# Mutating a minibinder against an Oxalobacteraceae DUF306 domain-containing protein

Target sequence: MKTVQRRHMQYVAGTAAAVLLATGCAGVAGTGGQAQLAGSAWQLVGYQAAGTGTAEVRPARPDQYQLRFGADGRLSARVDCNQGSGTWSATPGAAGGASGSLMLGPLATTRMMCPPSPLGGRLPGDIEAMRSYRIDGGRLHLELAGGGGIYTWERVSP

Starting binder: SLADEIEDELYRLFKAYPPDSDEFFEEFIEILEELEDNYDPDDAAEAMLLEDMREFREYLEELRA

Predicted structure:
């Protein structure tokens, strides 16, 4: 019986010095239509698990969790006291790019020990389970696969 | 709220001692017991905080082993 452990251990210090890698040459080609996520940045408003009557869990601080969707397919994140990076791609649906399916790659994060909190280390594990996006009224809703719930975000400056 | 109070106590603890010290472990356990004794199982934030603190306790135990 093995439980997946959430860990608040020190991680490799990253700097994201960016660099890049991007090999710019590798630019992630746009995914075929235009997703309204490209170039956008968001901070978490809350998480609501699936199920009738579930309450929304809010972050302890407004800027505690952030996602930035680079137009080049890079994803960068703030995860409590840690910084993370990964990739994203989307397949827009028929709504003009305001919604569609989503793939987020694994998030490589720095591993400082953050104090425990209600949303703890949950977001990095949930990132790989997000399967769709919808933007409505300045809010972004990221839905988890398998009825795992919804993370709702508000737009911030990129 | 109880989750907010526990988070404030944890922030103070993280500033006061190194995580591998006996003082950190002893105070962390006291804060965890405070939450266990007082949380509302139907409050999602309190329940999620409790689960995360229990996982962190396992990490601290591994660090001390």

All structures and binding effects described here were computed, and none was measured in a laboratory.

## Helix 1 and the start of helix 3

Step 1 was F14H/A44P, which was predicted to bind less tightly than the starting design. The binder's Phe14, in helix 1, had rested against the target's Met113, Cys114, Pro115 and Pro116, while its Ala44, in helix 3, only grazed the target's Ala55 and Val57. The variant could not be placed reliably. Polar histidine may have suited that nonpolar loop poorly, but this step could not separate the mutations.

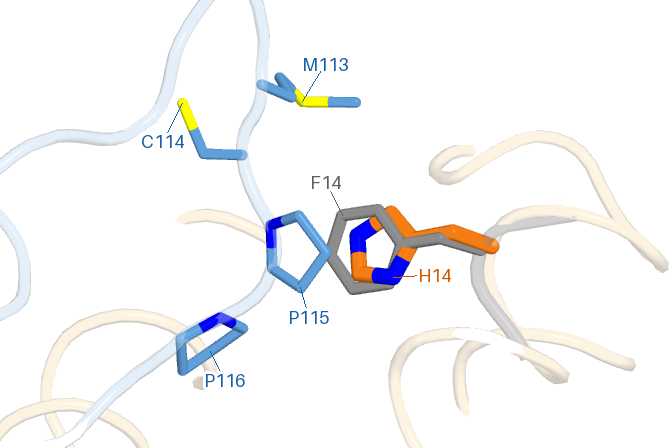
F14H overlaid on the earlier pose beside target Met113 to Pro116, with the old side chain gray, the new one orange and the target's residues blue. In every panel, a dashed line is a polar contact in that particular model; only those that persist from model to model count as bonds in the text.

Step 2, D4A/A44P, was flagged as a predicted affinity gain and became the running best. Neither new residue touched the target consistently. The binder shifted, with its Glu7 leaving the target's Ser117 and its Met48 leaving Val57 and Leu119, so the contacts did not explain the gain. Proline can suit the start of a helix, but neither mutation could be credited alone.

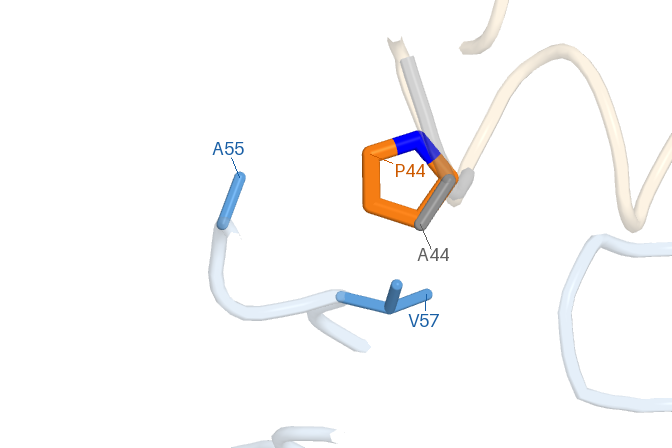
A44P near target Ala55 and Val57, with the old binder overlaid on the new pose.

Step 3, R12F/E30Q, was about neutral for predicted binding and was not kept. These positions, in helices 1 and 2, had no stable target contact before or after, which may be why the changes mattered little. The pose did move, returning the binder's Met48 to the target's Val57 and Leu119.

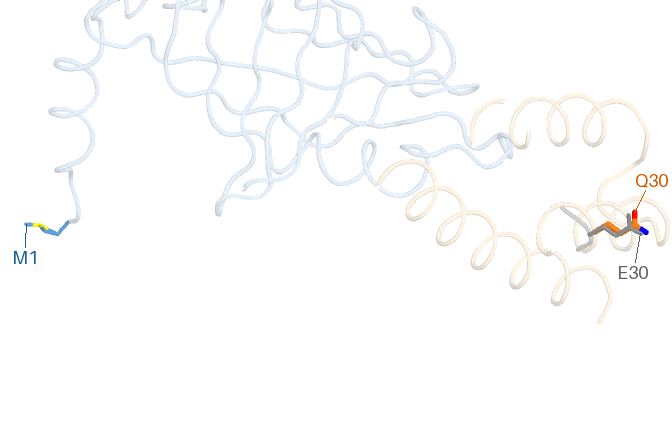
E30Q, shown with target Met1.

## Around the target's Pro116

Swapped into the running best at step 4, L10D/Y59V severely impaired predicted binding and left no reliable pose. The binder's Leu10 and Tyr59 had no persistent contacts in the running best, although in the starting design they had met the target's Pro116 and Met113, respectively. Aspartate may have put a charge in a nonpolar spot or destabilized helix 1, and valine is also a poor helix former.

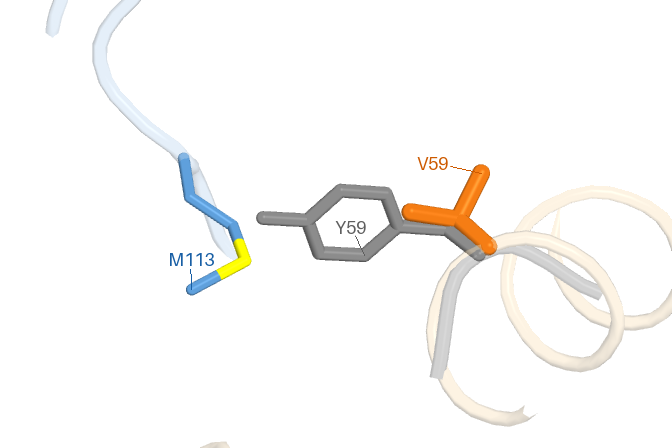
Y59V near target Met113, overlaid on the earlier pose.

Step 5 tried D52E alone, which was predicted to bind far more tightly and became the running best. The binder's Asp52, in helix 3, had lacked a steady contact in the previous design. Glu52 brushed the target's Pro116, Ser117, Pro118, Gly121 and Arg122, and the pose shifted so that the binder's Phe14 gained contact with Met113. Glutamate reaches farther and favors helices more than aspartate, and its charge might complement Arg122. The contacts were faint, however, and no salt bridge was identified.

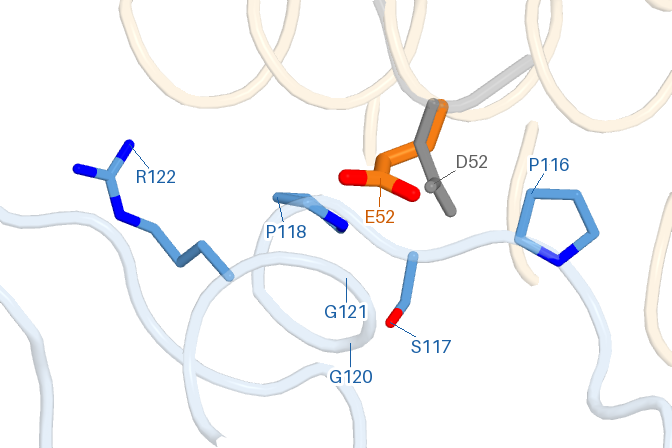
D52E beside target Pro116, Ser117, Pro118, Gly120, Gly121 and Arg122.

Step 6, F14H by itself, was flagged as a large predicted affinity loss. The binder's Phe14 had covered the target's Met113 through Pro116, and with histidine there was no dependable pose. This isolated position 14 and suggested that the loop preferred a hydrophobic ring to a smaller, polar one.

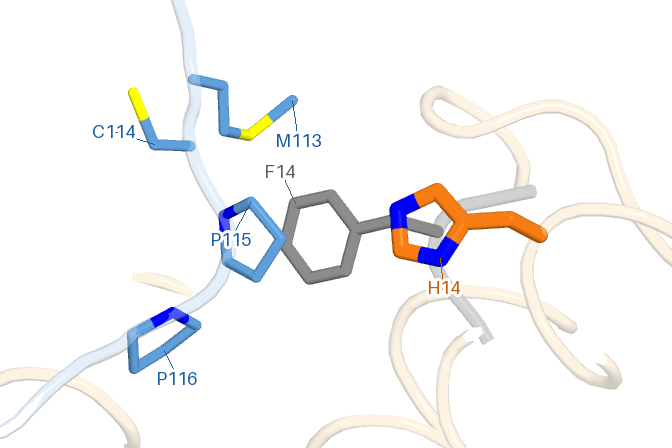
F14H overlaid on the earlier pose, with target Met113, Cys114, Pro115 and Pro116.

At step 7, L10V/Y11W/P44F was strongly detrimental to predicted binding. In the running best, the binder's Leu10 lay against the target's Pro116, its Tyr11 skimmed Pro115, and its Pro44 had settled against Ala55 and Val57. The variant could not be positioned with confidence. Valine might have fallen short, or either enlarged side chain might have crowded the interface.

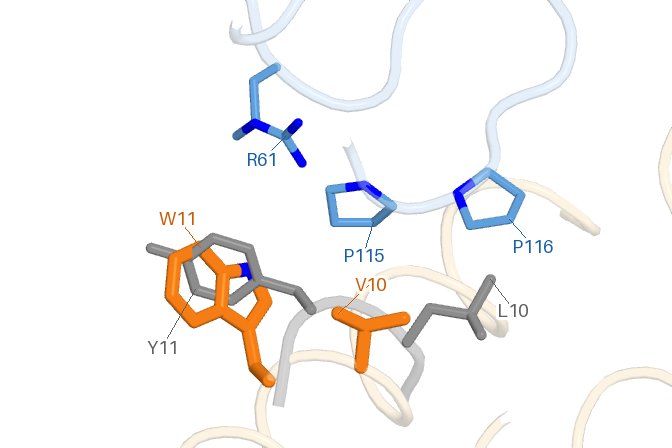
Y11W and L10V overlaid on the earlier pose, near target Arg61, Pro115 and Pro116.

Introduced at step 8, F14L sharply weakened predicted binding. Where the binder's Phe14 had spanned the target's Met113 through Pro116, leucine reached only Pro115. The binder's Phe28 also lost the target's Pro116, its Ala45 lost Val57, and its Met48 traded Arg122 for Val57. Hydrophobicity alone was apparently insufficient here, and the broad, flat phenyl ring probably mattered too.

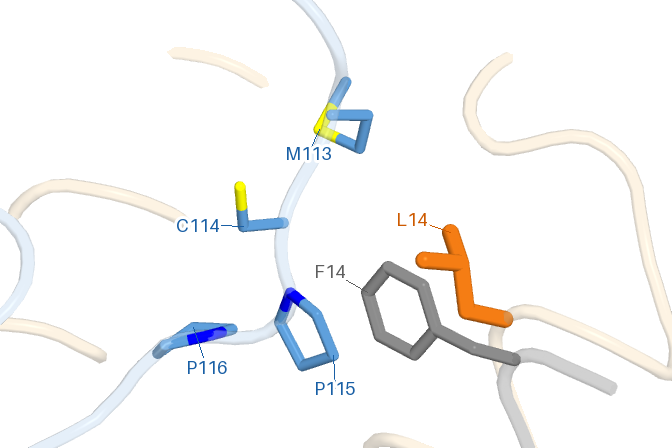
F14L against target Met113, Cys114, Pro115 and Pro116.

## The Met113 side of the interface

The step 9 variant, Y59K, was expected to bind far less tightly than the running best. The binder's Tyr59, late in helix 3, had leaned on the target's Met113, and the lysine variant had no trustworthy pose. Losing an aromatic contact with methionine may have been costly in this particular background.

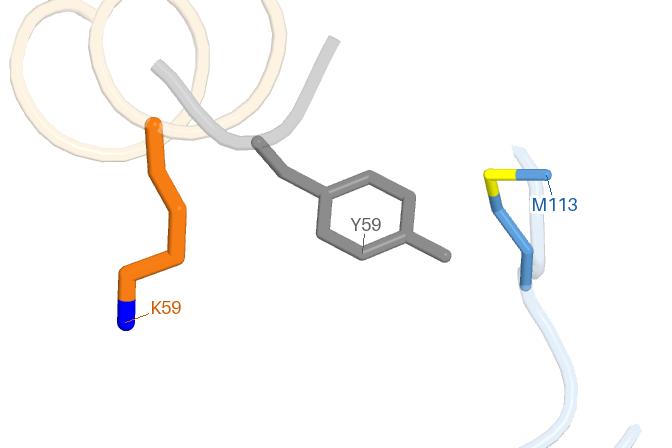
Y59K overlaid on the earlier pose beside target Met113.

Step 10, L10R/E52A/Y59N, was flagged as a major predicted affinity loss, with no credible pose. It removed the binder's Leu10 from the target's Pro116, its Tyr59 from Met113, and its Glu52 from the surface around Pro118 and Arg122. A charge beside Pro116 and the loss of the helpful glutamate were both plausible causes, but their shares could not be assigned.

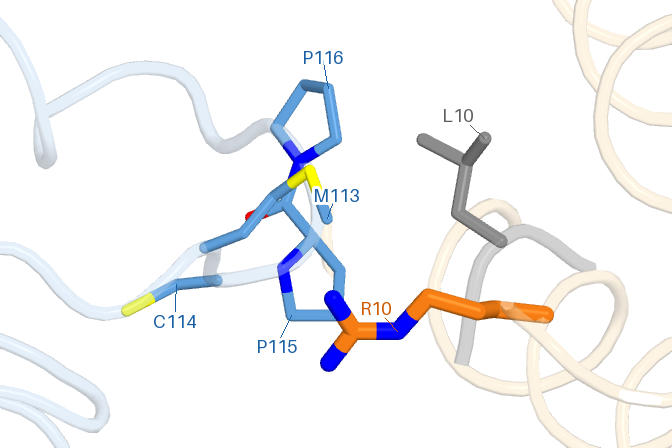
L10R overlaid on the earlier pose, with target Met113 through Pro116.

At step 11, F14H/E55A was very harmful to predicted binding, and the binder's placement was again uncertain. Its Glu55, in helix 3, had made no lasting contact, whereas Phe14 had covered the target's Met113 through Pro116. The outcome resembled F14H alone, so losing the phenyl ring was probably explanation enough.

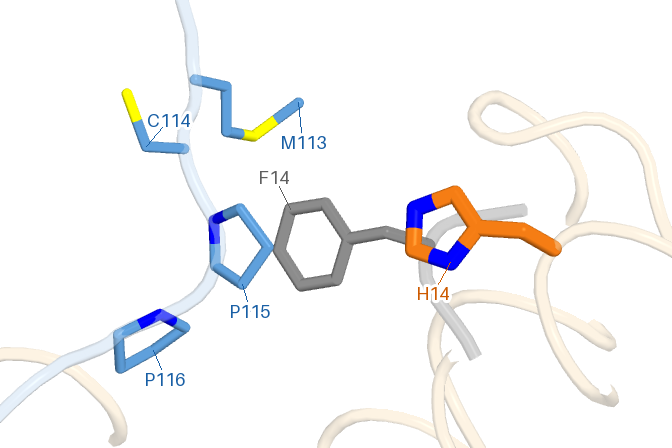
F14H from the double mutant, overlaid on the earlier pose near target Met113 through Pro116.

Swapped in at step 12, I29L/Y59K/R64M boosted predicted binding and became the running best. The binder's positions 29, in helix 2, and 64, in helix 3, had no steady target contact before or after. Lys59 gave up the tyrosine's contact with the target's Met113, and the binder's Phe14 lost Met113 too, so the contacts did not account for the gain. Since Y59K alone had fared badly, one or both companion mutations apparently compensated, perhaps through the binder's own fold.

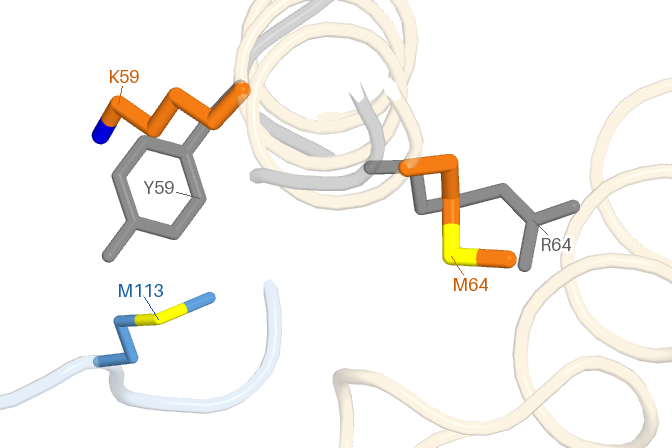
Y59K and R64M, shown with target Met113.

## Side chains along the Met113 to Pro118 loop

Step 13, F56Y, was predicted to bind less tightly than the running best and was dropped. The binder's residue 56, in helix 3, contacted the target's Met113 and Pro116 with either ring. With the partners unchanged, one possible cause was the cost of placing a hydroxyl in nonpolar surroundings.

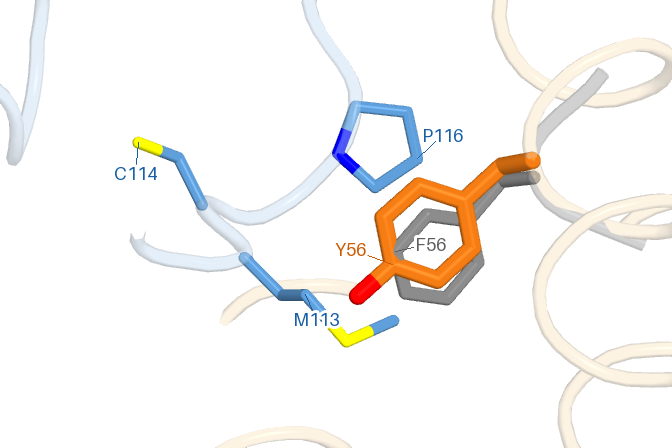
F56Y beside target Met113, Cys114 and Pro116.

Step 14 applied F14H to the updated running best and was flagged as a predicted affinity loss. The binder's His14 formed a hydrogen bond to the backbone of the target's Met113 and still touched Pro115, but it lost the phenylalanine's contacts with Cys114 and Pro116. The new bond apparently did not repay the lost nonpolar contact.

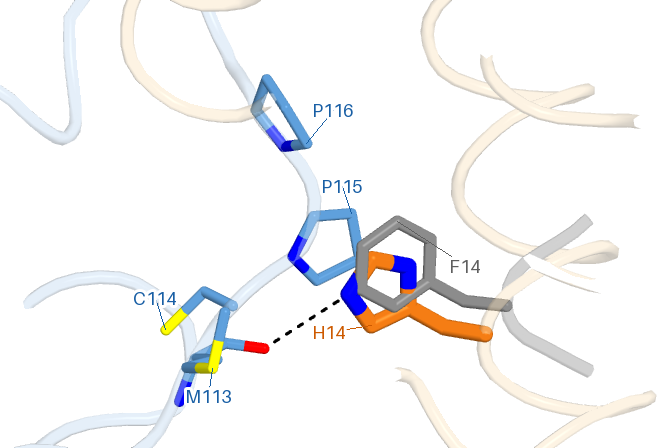
F14H with target Met113, Cys114, Pro115 and Pro116.

At step 15, L10F was highly detrimental to predicted binding. Like Leu10, the binder's Phe10 sat against the target's Pro116, but its Phe28 lost that proline. Meanwhile, the binder's Tyr11 gained a hydrogen bond to the target's Arg61 and contact with Pro115, and its Leu60 reached Met113. The bulkier ring may have disturbed the close fit around Pro116, outweighing those additions.

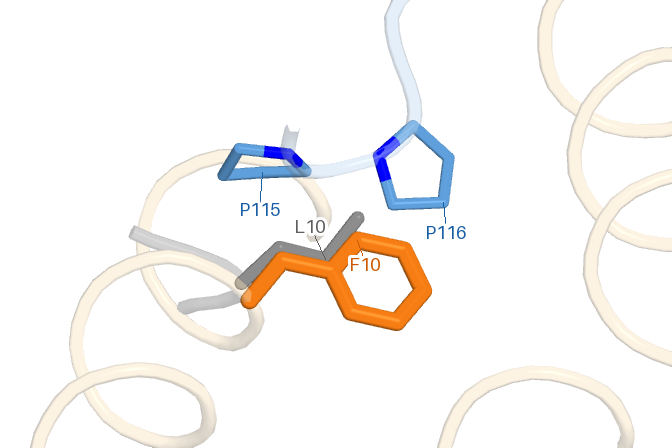
L10F beside target Pro115 and Pro116.

Swapped in at step 16, E7R/L10K/A45V greatly impaired predicted binding, and no convincing pose emerged. The binder's Glu7 had lain against the target's Ser117 and Pro118, its Leu10 against Pro116, and its Ala45 against Val57. Lysine probably suited the nonpolar site poorly, although the charge reversal at 7 or the branched side chain at 45 could also have contributed.

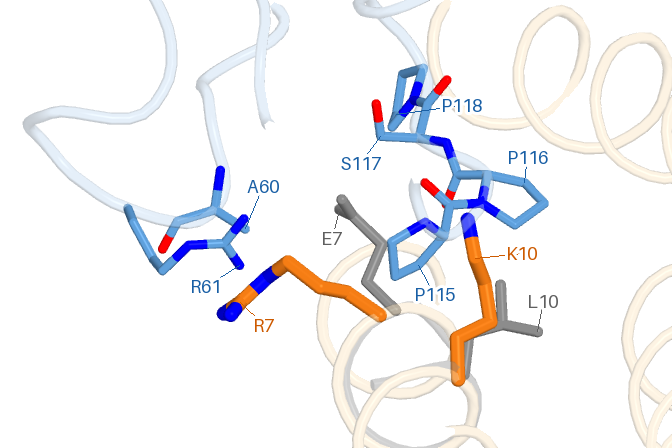
E7R and L10K overlaid on the earlier pose, near target Ala60, Arg61 and Pro115 through Pro118.

## The whole interface

The overall best was the step 12 design, carrying D4A/I29L/A44P/D52E/Y59K/R64M. It was predicted to bind far better than the starting design, and its interface was modelled with confidence.

Final binder: SLAAEIEDELYRLFKAYPPDSDEFFEEFLEILEELEDNYDPDDPAEAMLLEEMREFREKLEELMA

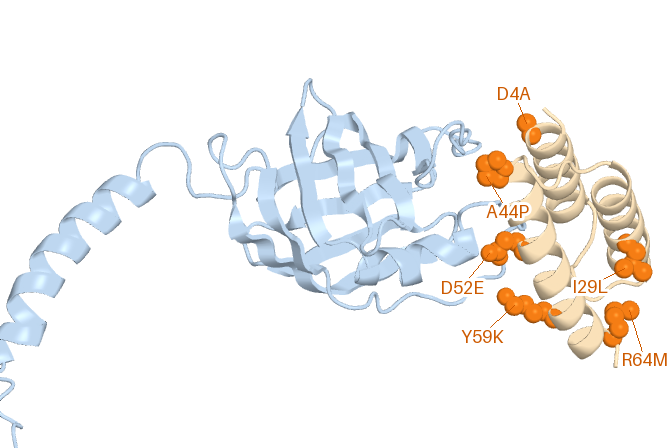
The final complex, with the target pale blue, the binder pale orange and the side chains that differ from the start as orange spheres.

The predictions favored a close, nonpolar fit around the target's Met113 to Pro118 loop. The binder's Leu10, Phe14, Phe28, Leu49, Met53 and Phe56 all met Pro116, while its Phe56 and Leu63 covered Met113 and its Glu7 lay along Ser117 and Pro118. Nearby, the binder's Pro44, Ala45 and Met48 contacted the target's Val57, with Met48 also reaching Tyr47, Pro118 and Arg122. Of these, Phe28, Met48, Leu49, Met53 and Leu63 were never mutated, so their preferences remained untested.

On the binder, the predictions favored phenylalanine at 14 and 56, leucine at 10, and glutamate over aspartate at 52. They argued against histidine or leucine at 14, a hydroxyl on the ring at 56, and extra bulk at 10. Charges at 10 also fared badly, though they were only tried in combinations. Position 59 depended on context, with lysine favored only in the variant that also carried Leu29 and Met64.